The binder, a nanobody, covers a surface of strands and short loops on CcmA, a Cytophagales protein involved in cell shape determination. Glycines lie among charged, polar and hydrophobic side chains across this patch. All structures here are computer models, and every effect on binding is predicted from them rather than measured.

Target sequence: MFNKLEEKKSATEMVSSTNVISKETKIVGDIRAAGNIRIEGQLEGLVESKTKIVIGDSATIKGNLQSPEMEISGKVEGEVTCSGTLYLTKTAVILGNISTQKLVIENGATFNGDCRMDAKAGMNSKSGPHEEKSQKQLVSA

Starting nanobody: QVQLVESGGGLVQAGGSLRLSCAASGFTDRNYNTYWYRQAPGKEREWVAAITYRGGRTEYADSVKGRFTISRDNAKNTVYLQMNSLKPEDTAVYYCYVPKGGIYWGQGTQVTVSA

Computed backbone of the complex, before any changes:
Amino acid sequence: MFNKLEEKKSATEMVSSTNVISKETKIVGDIRAAGNIRIEGQLEGLVESKTKIVIGDSATIKGNLQSPEMEISGKVEGEVTCSGTLYLTKTAVILGNISTQKLVIENGATFNGDCRMDAKAGMNSKSGPHEEKSQKQLVSA
Amino acid sequence: QVQLVESGGGLVQAGGSLRLSCAASGFTDRNYNTYWYRQAPGKEREWVAAITYRGGRTEYADSVKGRFTISRDNAKNTVYLQMNSLKPEDTAVYYCYVPKGGIYWGQGTQVTVSA
């Protein structure tokens, strides 16, 4: 019982720091968050997390994903940009281009597009528009 | 200003052919995939075909494989969908879709295949 109470508290804190889009939800627009984003529903737009994106096996994304870490079990029709590790589970269907430092593909995943793995998180830490603009402004001033 | 303009839709009898065009403008580079989708009345949009920016890799939905051919003319920034042996179930609004830097859909072109 003591372990269950602590596990419940940890799960509640993780949920409060995690943005969850339920299976019954359709979003047309962009999501940008500092914390984790989990999508079980439909989204047409940009999804950006500074930590991790999880696309559930029922989810459909028409658009672009950007995050340091990703796990994809659903369908993505667009560009996937990951500065660290991208996991494609056995149910993943990616119709589009992937850019990532490390790619892990389970047997059964479908991918149709180009994959580039020459971008590195450490070397590309300056490549975000915000980070590059900030560095430029500091140098210019 | 990204723009996608479809053309080439129309009315055709079963067994006939049409060629759809998707002319793209406003992209800063050519590193983008182009997708054809279609939407029949009362149905969700469904993927039909895709072509990579290098023009060498194509993919097709099973329902159109062997009948449809996607191609790209890089000089014209235009992607084509050659549709042969058309069937009434191919009747739909056809859209081109490009997810590069943003999400871009054309306005669609109607294809109607009569029995």

Numbering is sequential along each chain, with no antibody scheme applied. Each design is compared with the current lead, initially the starting nanobody.

## Design 1: P99→Y

The CDR3 change P99→Y is disfavored by the calculation. The binder's proline rests against target G78, whereas the tyrosine variant has no reliable placement. A glycine allows a very close approach, and a large aromatic ring may not fit where the compact proline sits.

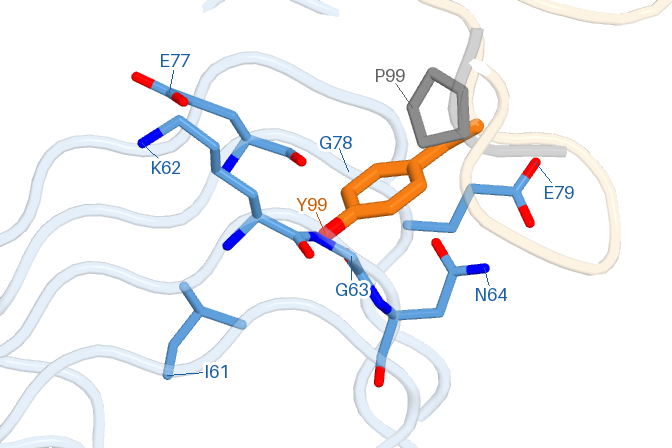
P99→Y laid onto the earlier pose near target G63, E77 and G78, with the old side chain gray, the new one orange and target residues blue. Each close-up shows one of several predicted models, with close polar atoms joined by dashes; the text counts only contacts that most of the models share.

## Design 2: R54→K, E59→I, Y97→H

The calculation disfavors R54→K and E59→I in CDR2 combined with Y97→H in CDR3. In the current lead, R54 grazes target D114, E59 lies against target N112, and Y97 hydrogen-bonds to the backbone of target G63 and E77. The variant's pose is uncertain. Histidine may be too short to make those bonds, but any of the three changes could be responsible.

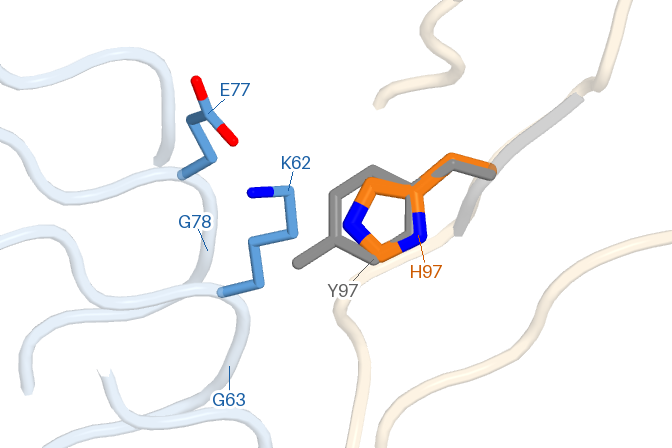
Y97→H overlaid on the earlier pose, beside target K62, G63, E77 and G78.

## Design 3: N33→D

In CDR1, N33→D is disfavored. The binder's asparagine hydrogen-bonds to target N97, and with aspartate the model finds no convincing arrangement. Aspartate keeps the shape but adds a negative charge and cannot donate a side-chain hydrogen bond, either of which could explain the result.

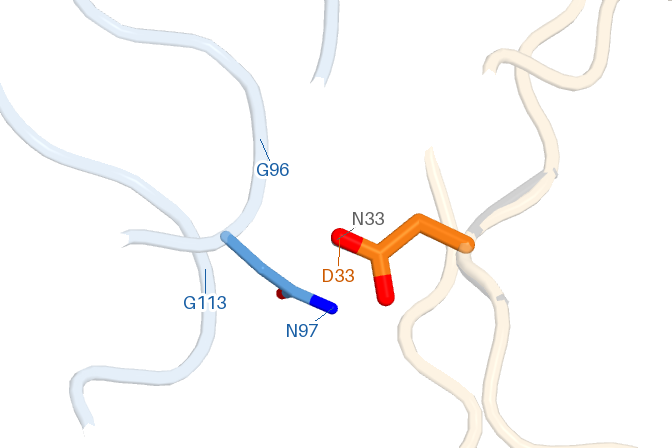
N33→D laid onto the earlier pose, with target G96, N97 and G113.

## Design 4: E59→D, G101→A, I103→V

Together, E59→D in CDR2 and G101→A and I103→V in CDR3 are disfavored. Beforehand, binder E59 meets target N112, G101 brushes target N64 and E79, and I103 covers target E44, G45 and G63. The new contacts cannot be read with confidence. Shortening two side chains might loosen the packing, and alanine might crowd the loop, but these effects cannot be separated.

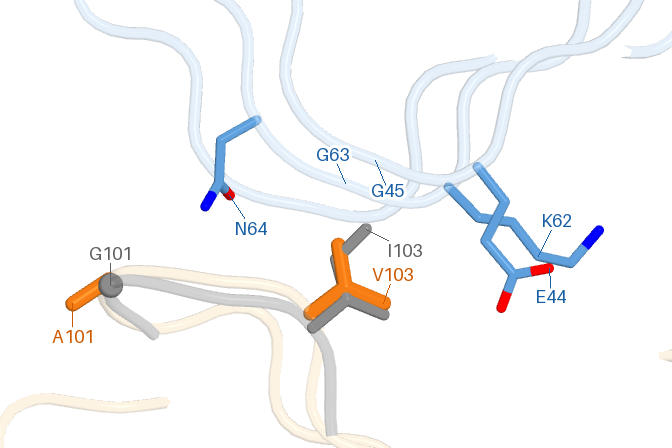
I103→V and G101→A near target E44, G45, G63 and N64.

## Design 5: R57→Q, P99→L, G102→Y

The set of R57→Q in CDR2 with P99→L and G102→Y in CDR3 is disfavored by the calculation. In the current lead, R57 has no consistent partner, P99 sits on target G78, and G102 only skims target N64. No dependable pose emerges for the variant. Added bulk in CDR3 is a plausible cause, though no single change is isolated.

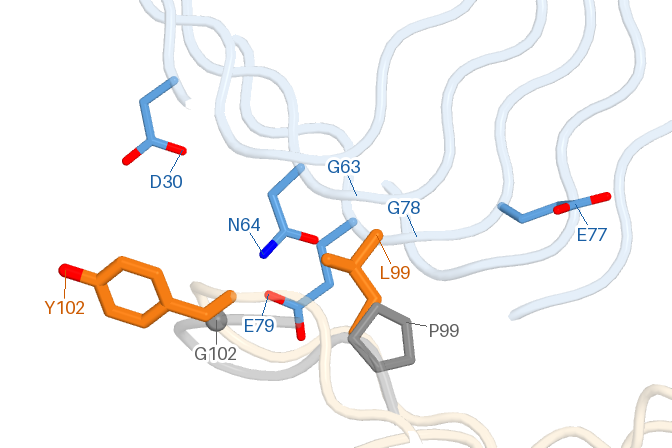
P99→L and G102→Y superimposed on the earlier pose, near target N64, G78 and E79.

## Design 6: Y97→K

The calculation disfavors Y97→K. The binder's tyrosine lays its ring against target E77 while hydrogen-bonding to the backbone of target G63 and E77. With lysine, the docking becomes uncertain. A positive charge might seem suited to a nearby glutamate, but a flexible chain probably cannot replace a rigid ring with a well-placed hydroxyl.

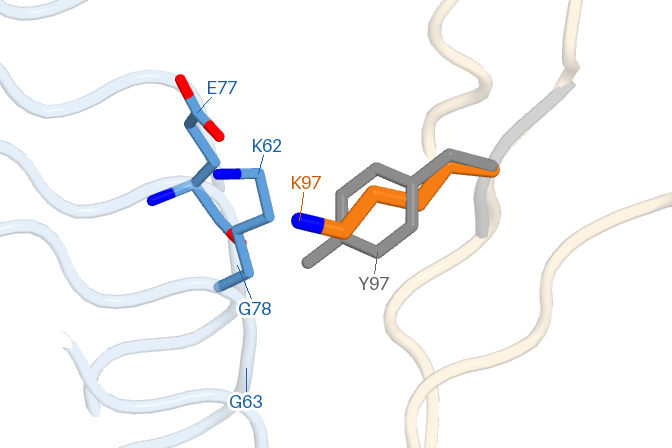
Y97→K laid onto the earlier pose, among target K62, G63, E77 and G78.

## Design 7: E59→P

In CDR2, E59→P is favored, and this design becomes the current lead. Glutamate rested against target N112, while proline makes only glancing contact with target L95 and N112. The gains appear elsewhere: binder R57 hydrogen-bonds to target N112, and the binder's framework E44 forms a salt bridge with target K26. Proline may therefore help indirectly, by restricting the backbone or removing a charge so that other residues settle better.

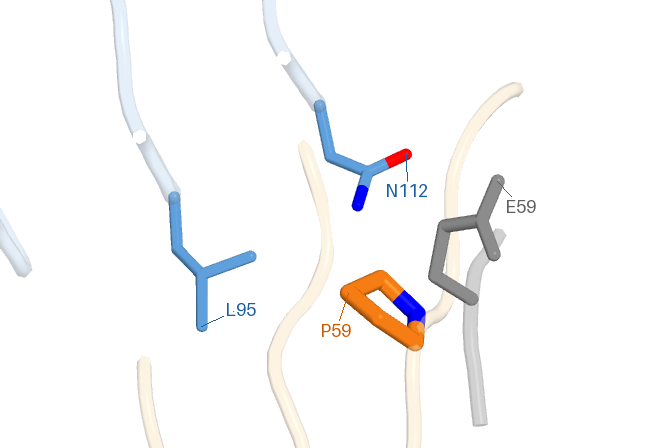
E59→P beside target L95 and N112.

## Design 8: I103→R

The CDR3 change I103→R is strongly disfavored. The binder's isoleucine lies over target G45 and G63, and the arginine variant cannot be placed reliably. Glycines in strands leave a flat stretch of backbone exposed, which likely suits a compact hydrophobic side chain far better than a long, charged one.

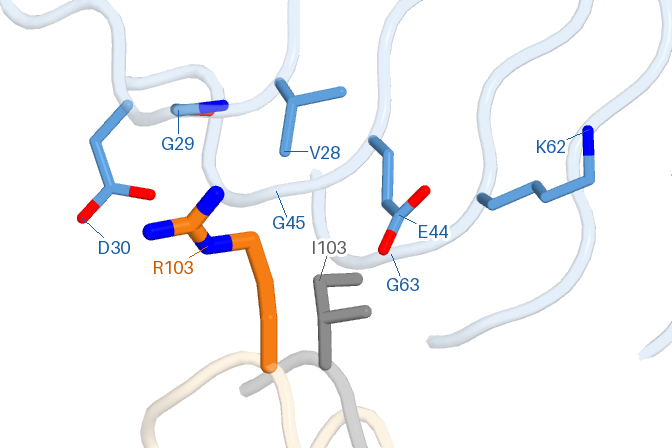
I103→R with target E44, G45, K62 and G63.

## Design 9: N33→Q

The calculation is essentially indifferent to N33→Q, so the current lead keeps N33. The hydrogen bond to target N97 gives way to contact with target G96 and a hydrogen bond to the backbone of target N112. This looks like an even trade. Taken with the aspartate result, it suggests that the position prefers a neutral amide but tolerates either length.

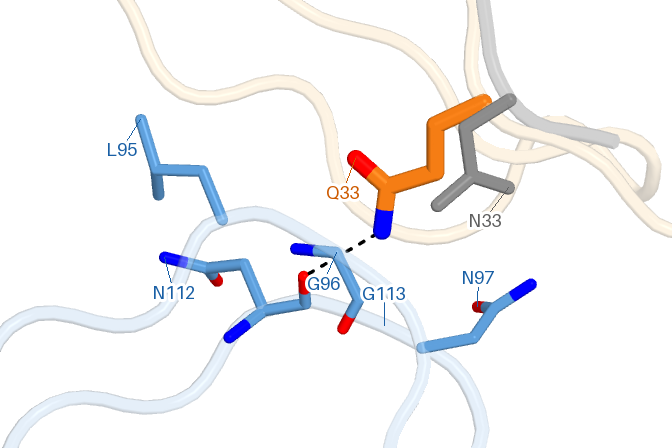
N33→Q near target G96, N97 and N112.

## Design 10: Y35→F, R57→Y, G102→S

Combining Y35→F in CDR1, R57→Y in CDR2 and G102→S in CDR3 is strongly favored by the calculation, and all three pass into the current lead.

Binder F35 stays against target E77 and L95 but, lacking the hydroxyl, gives up hydrogen bonds to the backbone of target G78 and L95. At binder position 57, a hydrogen bond to target N112 is exchanged for a ring that covers both target L95 and N112. Binder S102 makes a backbone hydrogen bond to target N64, which glycine hardly reached.

Elsewhere, binder N31 gains a hydrogen bond to target N97, and binder P59 settles onto target L95. Burying that leucine more fully could explain the gain, but this design alone cannot divide the credit.

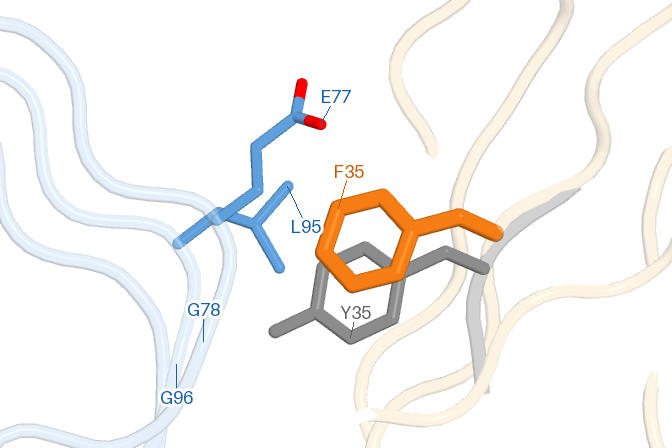
Y35→F beside target E77, G78, L95 and G96.

## Design 11: P99→A

The calculation strongly disfavors P99→A. Alanine contacts target G63 in place of target G78, and over in CDR2, binder T52 loses its contact with target N112. Since smaller and larger replacements both fare poorly, bulk alone is an unlikely explanation. Proline's ring probably both fits the surface and holds CDR3 in shape.

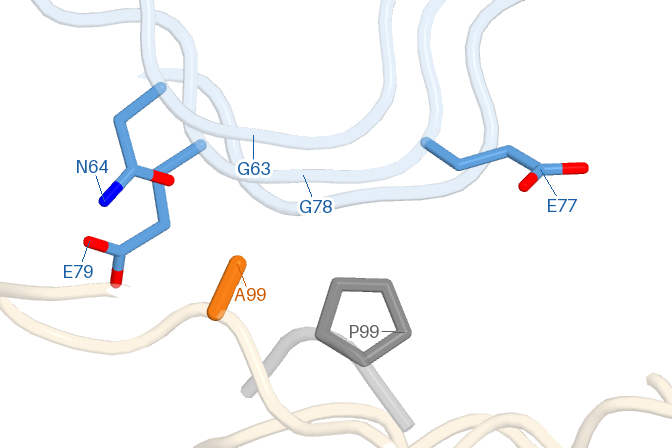
P99→A near target G63, E77 and G78.

## Design 12: R54→Y

In CDR2, R54→Y is disfavored. The current lead's arginine lies against target D114 and forms a salt bridge with it. Tyrosine keeps the contact but cannot pair charges, and binder T52 comes away from target N112. The aspartate appears to prefer a positive partner to an aromatic one.

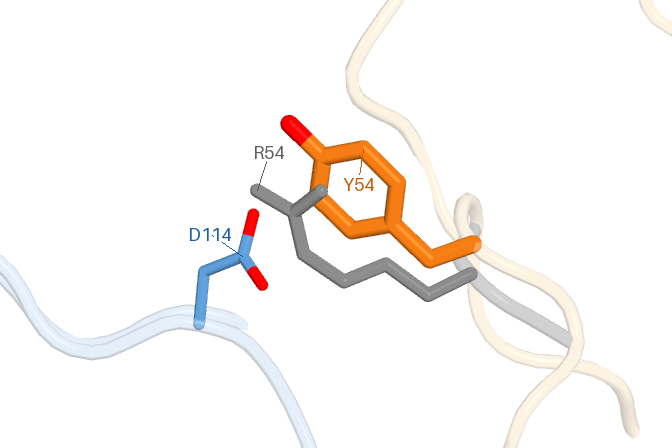
R54→Y beside target D114.

## Design 13: Y57→M

Y57→M is strongly disfavored by the calculation. The binder's tyrosine spans target L95 and N112, whereas methionine keeps only N112. The nanobody shifts, bringing its framework W47 onto target L95 while T52 and R54 lose their packing against target N112 and D114, respectively. Hydrophobicity alone seems insufficient here, and a broad, flat ring may be what steadies CDR2.

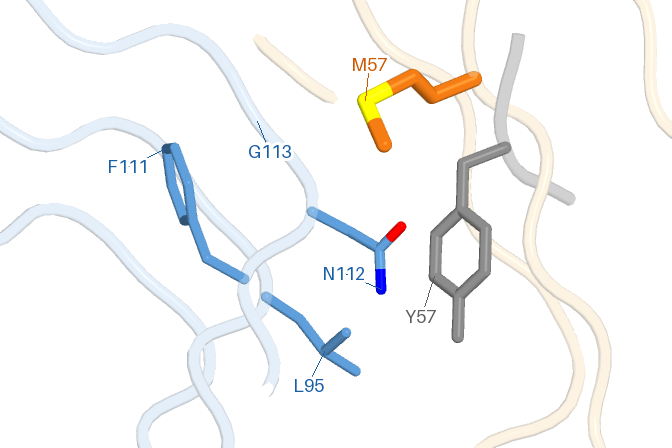
Y57→M among target L95, F111, N112 and G113.

## Design 14: K100→L

The CDR3 change K100→L is disfavored. The binder's lysine forms a salt bridge with target E79, which leucine scarcely meets. As the pose moves, binder G101 gains a backbone hydrogen bond to target N64, but N31 loses a hydrogen bond to target N97 and R54 its packing against target D114. The charge pair probably helps keep the nanobody aligned.

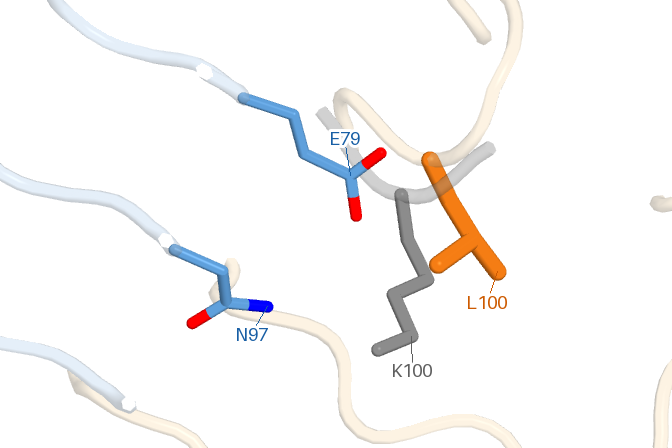
K100→L near target E79 and N97.

## Design 15: Y57→R

The calculation strongly disfavors Y57→R, a return to the starting residue. Arginine hydrogen-bonds to target N112 but does not cover target L95. The nanobody repositions, with its W47 meeting L95 and its N31 losing hydrogen bonds to target N97 and D114. Because binder F35 and S102 remain, this reversal isolates Y57 as an important contributor in this background. The separate value of the other two changes stays unknown.

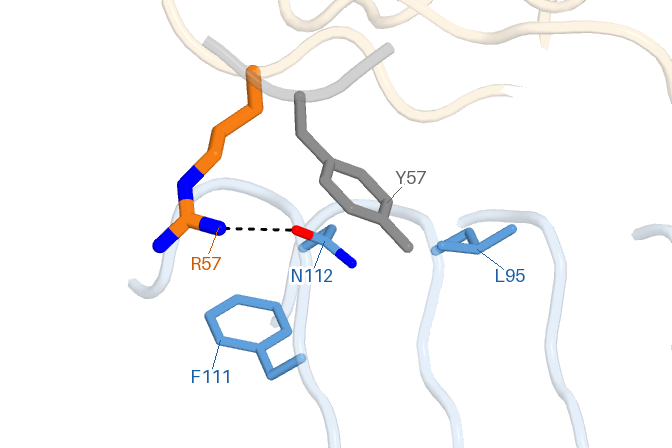
Y57→R with target L95, F111 and N112.

## What the predictions favor on this surface

The best design overall is design 10, which carries Y35→F, R57→Y, E59→P and G102→S. It is strongly favored over the starting nanobody, and its interface is modelled with confidence.

Final sequence: QVQLVESGGGLVQAGGSLRLSCAASGFTDRNYNTFWYRQAPGKEREWVAAITYRGGYTPYADSVKGRFTISRDNAKNTVYLQMNSLKPEDTAVYYCYVPKGSIYWGQGTQVTVSA

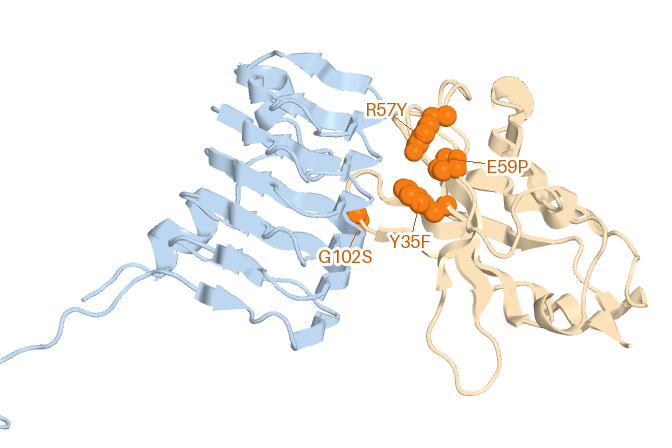
The whole final complex, with the target pale blue, the binder pale orange and side chains that differ from the start as orange spheres.

Around target L95, the predictions favor a cover of rings. The clearest case is tyrosine at binder position 57, which also reaches target N112. Proline is preferred to glutamate at 59, and phenylalanine at 35 joins the cluster, although it is never tested alone.

Over target G45, G63 and G78, they favor a close-fitting CDR3: tyrosine at 97 to bond with exposed backbone, proline at 99 and isoleucine at 103. In the final model, binder S102 bonds to target N64, while framework Y37 and W105 bond to target E77 and E44, respectively.

Among the polar contacts, they favor positive side chains at binder positions 54 and 100, facing target D114 and E79, and a neutral amide at 33. They argue against replacing those salt bridges with uncharged bulk, putting an acid at 33, substituting the proline at 99, placing long basic side chains at 97 or 103, or exchanging the ring at 57 for a flexible chain.